A two-helix minibinder interface on a TNase-like domain

The surface this minibinder covers is a patch of strands and loops on a TNase-like domain-containing protein from Caulobacterales. A tryptophan, an isoleucine and a proline offer nonpolar footholds among several arginines, and two helices of the 76-residue binder lie against them.

Target sequence: MTMLAILSAGIIACTAPNVHDGDTLRCGKTSIRLFGVDAPEVRRGKTPAEPLAYDARDLLVSLTRERVGCRVVDQDRYGRQVARCWSSASPDLNAAMIRSGLATEWRAYSKGAYTEAQAEAKAAGRGAWAPGAAPRKAR

Starting binder: MSRPPTRRERRQIREIRKALTEAFFSTDDEEAEIVIGEIMLISDLEEIVRAARELLREFDFPPRARRRLERELRKA

Predicted starting complex, target first:
């Protein structure tokens, strides 16, 4: 398998993913956003990072140390490939991020595809669902 | 999907997807990778089992990956 991202038929096979934050990774020049996953923003210039932003990024790094496969399901207005992804560490990276509580489901977009994963995170009081955590803006 | 999968069925789908992931990374056949990517999104147990069996009929995989997938499909 080459380092080249393969976009044929909407499938990406990535041998060296580079994680930007908890819902975005890059494969070479291709930017991939995890479908339905809303992770806290990392620092952007003078705009400080949101709570849990680096925890979410670190989790995605740990899940993508090796190769990543993705099925592209959309393309956003920024030119990112919006995808559902898997790795040797997890057969559903999108659900894993939401199940951790370090990202939440963008339900208006994903139409409840990750309802069970988010319910699990909420019941366990993980991440954004921990007692006293500041609520994230619903999407 | 007309009916959500049961908890047992979701567990079985997860194990099949793990086996499909191993197959995905074990092959140099681009067509096999495309087919696996399409199967990965199937959320109905009967459908994913049927599709994964067809995958095994149409493509070659290293014995470890093939046997792992076959094992999970027998349980379903």
């Amino acid at each position: 398998m080459t380092m080249l991202a393969i976009l044929s038929a909407g499938i990406i096979a990535c041998t060296a993913p580079n994680v930007h934050d908890g819902d975005t990774l890059r494969c070479g020049k291709t930017s991939i956003r995890l479908f339905g996953v809303d992770a806290p923003e990392v620092r952007r210039g003078k705009t400080p990072a949101e709570p849990l932003a680096y925890d979410a990024r670190d989790l995605l790094v740990s899940l993508t140390r090796e190769r990543v496969g993705c099925r592209v399901v959309d393309q956003d207005r920024y030119g990112r490939q919006v995808a559902r992804c898997w790795s040797s560490a997890s057969p559903d990276l999108n659900a894993a991020m939401i199940r951790s509580g370090l990202a939440t489901e963008w339900r208006a977009y994903s139409k409840g595809a990750y309802t069970e994963a988010q319910a699990e995170a909420k019941a366990a009081g993980r991440g954004a669902w921990a007692p006293g955590a500041a609520p994230r803006k619903a999407r | 999907m007309s009916r959500p999968p049961t908890r047992r069925e979701r567990r079985q789908i997860r194990e099949i997807r793990k086996a499909l992931t191993e197959a995905f990374f074990s092959t140099d056949d681009e067509e096999a990778e495309i087919v696996i990517g399409e199967i990965m999104l199937i959320s109905d147990l009967e459908e994913i089992v049927r599709a994964a069996r067809e995958l095994l009929r149409e493509f070659d995989f290293p014995p470890r990956a093939r046997r792992r997938l076959e094992r999970e499909l027998r349980k379903a």

All structures and binding effects described here are predicted, not measured. Each mutant is built on the running best, initially the starting binder, and compared with it. Mutations always belong to the binder.

F24H/M40H changes both helices. F24, on the first, rests against the target's I11, A13, G69 and W86, while M40, on the second, also meets W86. The modelled interface deteriorates sharply, and no reliable pose emerges. Histidine is probably too polar for this patch, though either mutation could be responsible.

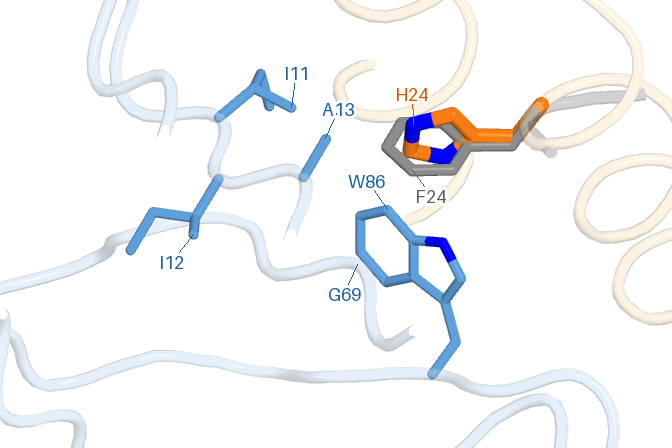
F24H laid onto the earlier pose near target I11, A13, G69 and W86, with the old side chain gray, the new one orange and target residues blue. These views use one predicted model apiece and draw its polar contacts as dashes; some don't hold up in repeat predictions, and the text doesn't count them.

F24W/F25Q alters the same phenylalanine and its neighbor F25, which touches target R67, V68, W86 and S87 and makes a backbone hydrogen bond to R67. This mutant is expected to be a far weaker binder. Its placement is uncertain; added bulk at 24 or the missing ring at 25 may spoil the fit.

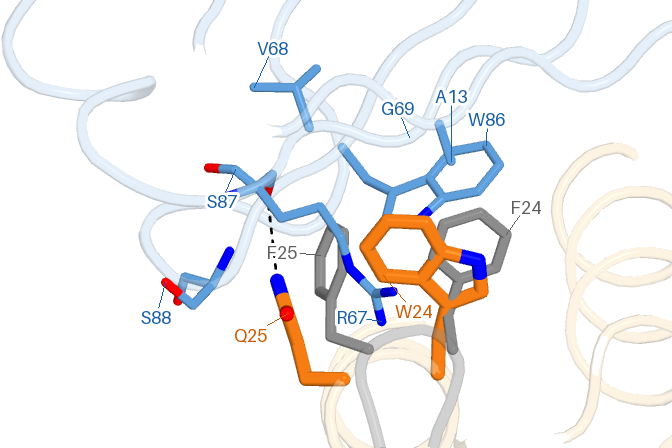
F24W/F25Q beside target A13, R67, V68, G69 and W86.

In K18R/T21I, the original lysine lies against target P91 and the threonine against W86 and S87. The modelled interface deteriorates badly, leaving no dependable pose. Isoleucine adds bulk and removes a hydroxyl, while arginine has a broader charged tip, and their effects cannot be separated.

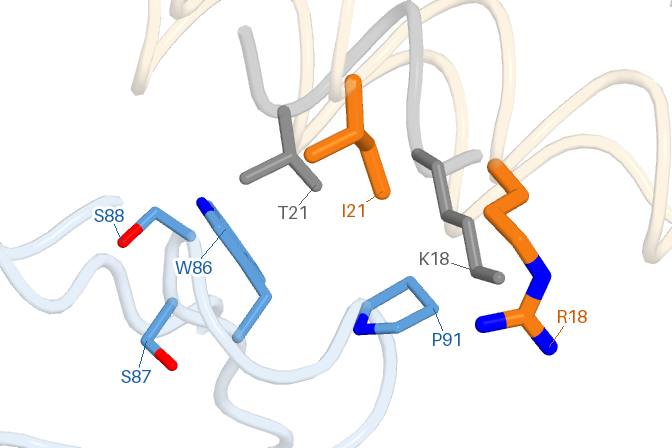
K18R/T21I with target W86, S87, S88 and P91.

G37N adds a side chain where the second helix just grazes target I11, R71 and W86. A much weaker binder is expected, with no clear docking position. Glycine may let the helix approach so closely that asparagine has no room.

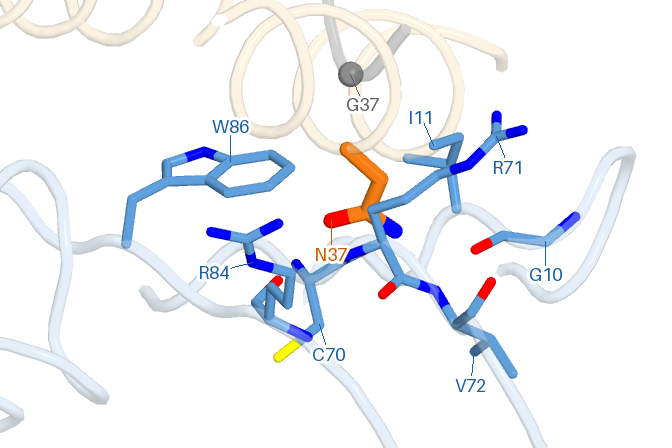
G37N overlaid on the earlier pose, near target I11, R71, R84 and W86.

F24M replaces the ring lying on target I11, A13, G69 and W86 with a flexible, nonpolar chain. The modelled interface deteriorates severely. The new contacts are uncertain, but hydrophobicity alone seems insufficient here: the flat shape of phenylalanine probably matters too.

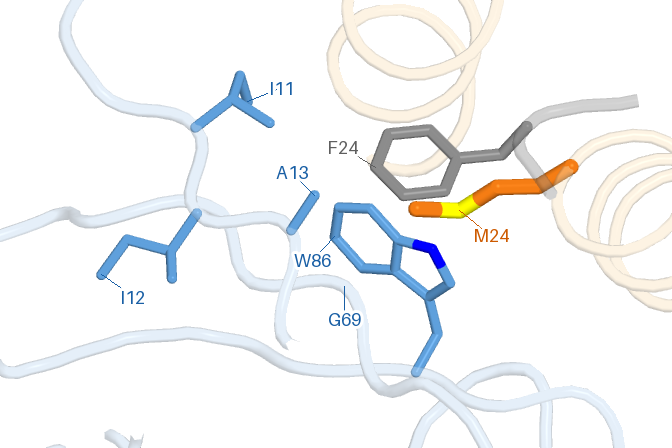
F24M among target I11, I12, A13, G69 and W86.

F25E puts an acid in place of the ring touching target R67, V68, W86 and S87. The result is expected to bind far more weakly and cannot be placed reliably. Glutamate could in principle pair with R67, but that apparently does not repay the lost packing.

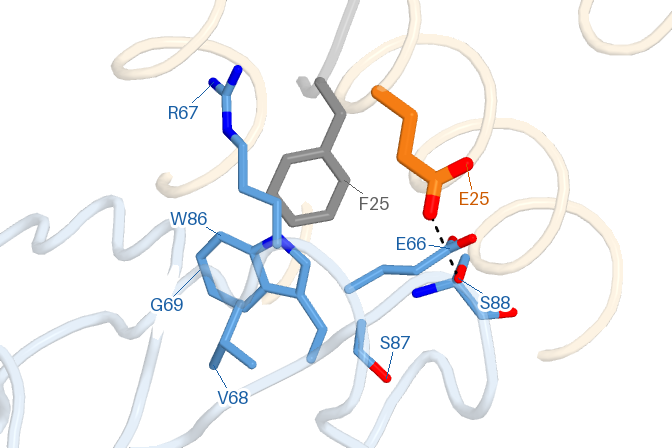
F25E near target E66, R67, V68 and W86.

M40W enlarges the methionine that leans on target W86. The modelled interface deteriorates greatly, and the pose is unresolved. A rigid double ring may not fit where methionine can bend around the target's tryptophan.

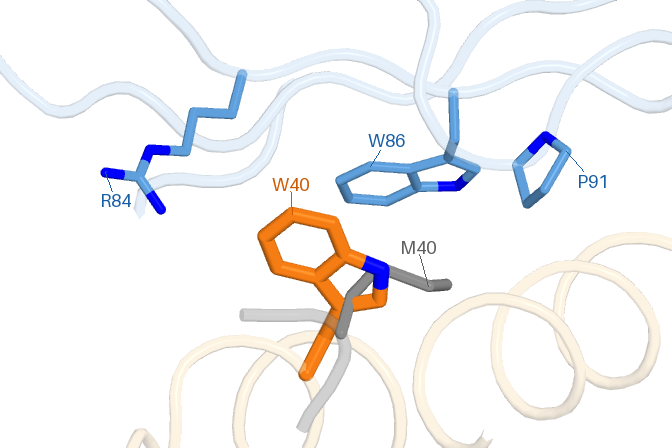
M40W beside target R84, W86 and P91.

R17K exchanges one positive residue for another where the first helix meets target P91. The modelled interface improves, and this mutant becomes the running best. K17 rests on the same proline, so the contacts do not explain the gain.

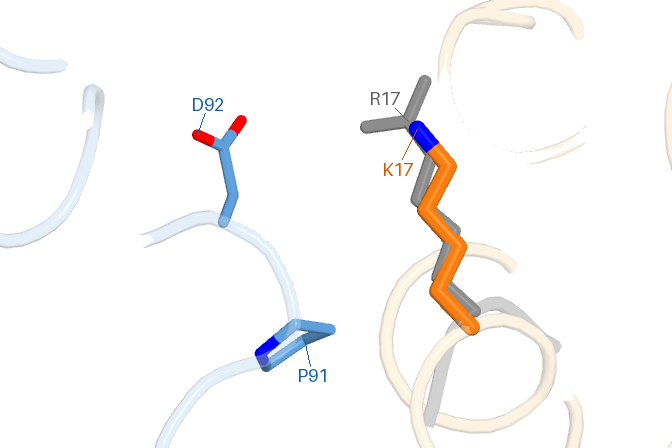
R17K next to target P91 and D92.

With K17 in place, F25M replaces a ring that touches target R67, V68 and W86. This is expected to be a much weaker binder. M25 still reaches R67 and V68, but loses W86 and the backbone hydrogen bond to R67. Methionine probably covers this surface less well than a broad ring.

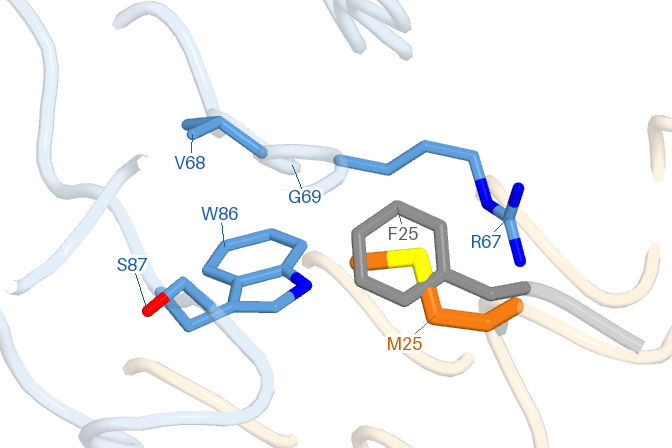
F25M with target R67, V68, G69, W86 and S87.

T21V/G37H changes the threonine on target W86 and S87, along with the glycine skimming I11, R71 and W86. The modelled interface deteriorates steeply, with no trustworthy pose. Crowding at 37 would agree with G37N, although losing the threonine's hydroxyl may also count.

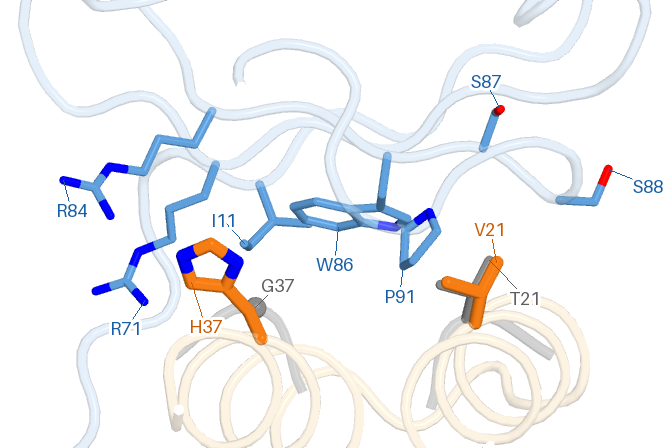
T21V/G37H near target I11, R71, W86 and S87.

R14L removes the charge from a residue that, in the running best, lies against target P91. A weaker binder is expected. Leucine keeps the proline contact, so the contacts offer no clear cause.

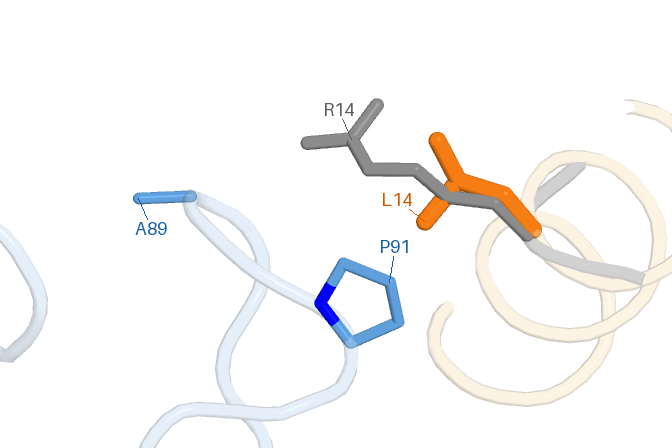
R14L beside target A89 and P91.

R14A/E33K shortens that same arginine and reverses the charge of E33, which only brushes target I11 and A13. The modelled interface improves, and both mutations join R17K in the running best. A14 now makes only glancing contact with P91, K33 stays as peripheral as E33, and binder F25 loses its W86 contact and backbone hydrogen bond to R67. None of this explains the gain. Alanine's preference for helices or the altered charge might help, but neither mutation is tested alone.

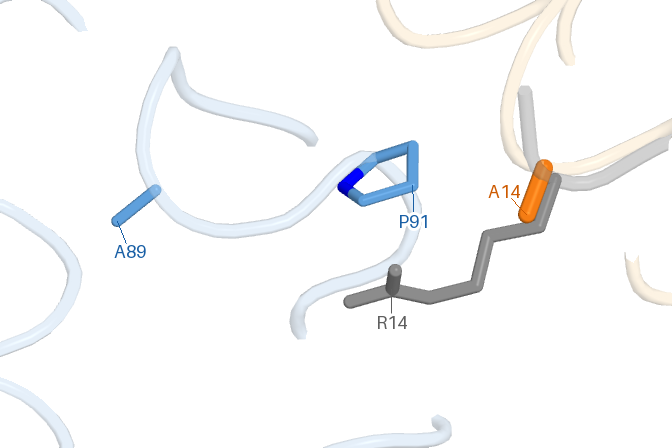
R14A with target A89 and P91.

R10L/G37K replaces the arginine that forms a salt bridge with target E116 and the glycine facing I11, R71 and W86. The mutant is expected to be a far weaker binder, and it has no convincing pose. Leucine cannot make the salt bridge, while lysine would bring bulk and positive charge near R71; either could be costly.

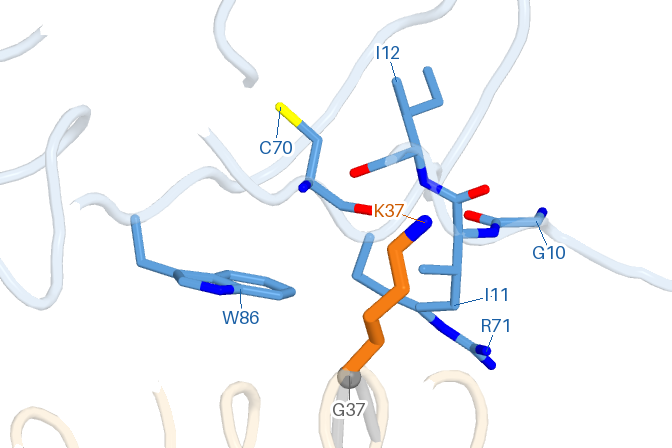
G37K superimposed on the earlier pose, near target I11, R71 and W86.

I34K/F61L changes an isoleucine touching target I11 and a loop phenylalanine with no consistent target contact. Here the modelled interface improves, and the pair is carried forward. K34 lies against both A9 and I11 of the target, while L61 still makes no lasting contact. Lysine's long hydrocarbon stem may extend the packing, though F61L could contribute indirectly through the binder's fold.

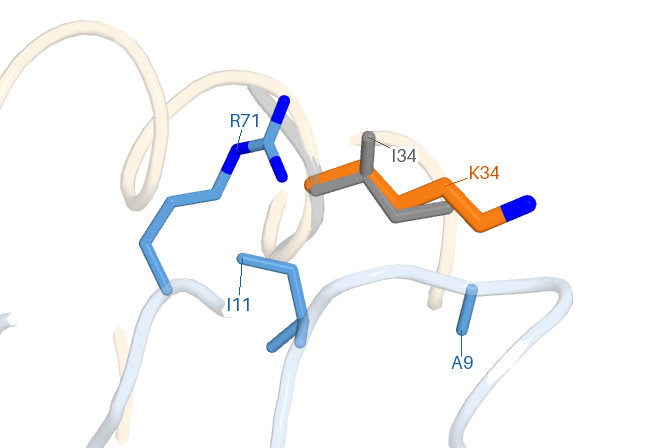
I34K alongside target A9, I11 and R71.

F25Y adds a hydroxyl to the ring, which now sits on target R67, V68 and G69. The modelled interface deteriorates drastically. The binder adopts a different pose, with Y25 against target P91, suggesting that the original site cannot accommodate the longer, polar tip.

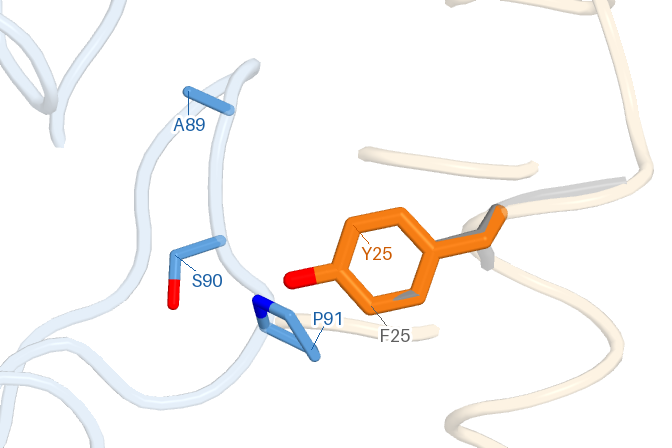
F25Y near target A89, S90 and P91, with the old binder laid onto the new pose.

F24W/L41K enlarges the ring on target I11, A13, G69 and W86 and replaces a leucine resting on R71 and R84. A much weaker binder is expected. W24 keeps the same partners and binder F25 regains W86, while K41 touches R84 and brings its positive charge close to R71. Repulsion is a plausible cause, though tryptophan may also fit poorly.

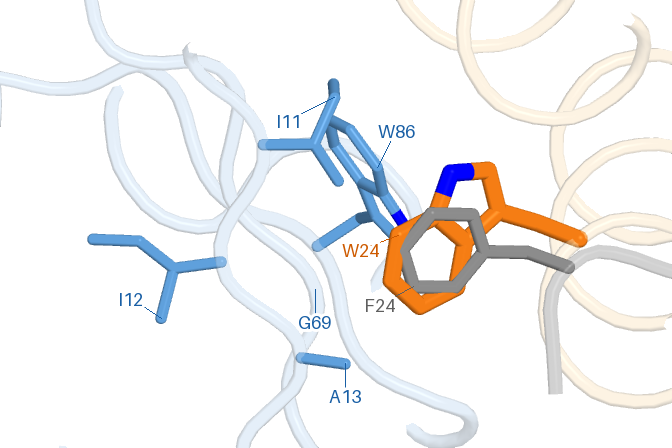
F24W among target I11, I12, A13, G69 and W86.

The best design overall carries R14A/R17K/E33K/I34K/F61L. Its interface is confidently modelled, and it is expected to be a far stronger binder than the start.

Final binder: MSRPPTRRERRQIAEIKKALTEAFFSTDDEEAKKVIGEIMLISDLEEIVRAARELLREFDLPPRARRRLERELRKA

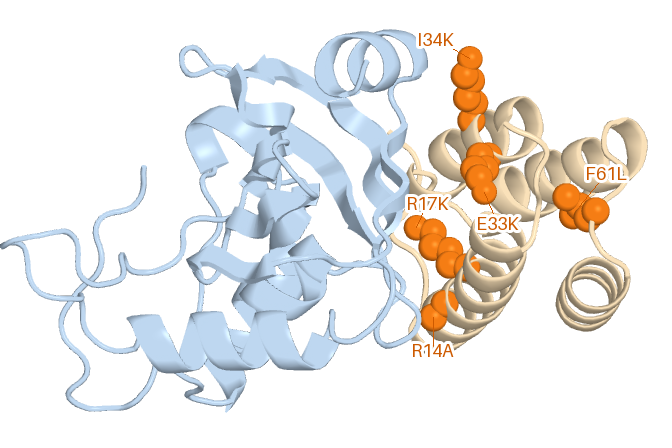
The final complex, with the target pale blue, the binder pale orange and side chains that differ from the start as orange spheres.

Against this target, the predictions favor a closely fitted, mostly nonpolar center. Binder F24 covers target I11, A13, G69 and W86, and binder F25 covers R67, V68 and G69; every mutant lacking either phenylalanine fares far worse. On the second helix, they favor glycine at 37, flexible methionine at 40 against target W86 and P91, and probably an uncharged residue such as leucine at 41 against R71 and R84. Binder T21, on target W86 and S87, and binder R10, paired with target E116, seem worth keeping, although neither is mutated alone.

The predicted gains lie around that center. The favored design has lysines at 17 and 18 against target P91, with direct support for the one at 17. Alanine at 14, lysine at 33, lysine at 34 along target A9 and I11, and leucine at 61 are supported only through their paired mutants. The models argue against polar or reshaped replacements for the two rings, added bulk at 37 or 40, leucine at 14 and, more tentatively, positive charge beside target R71.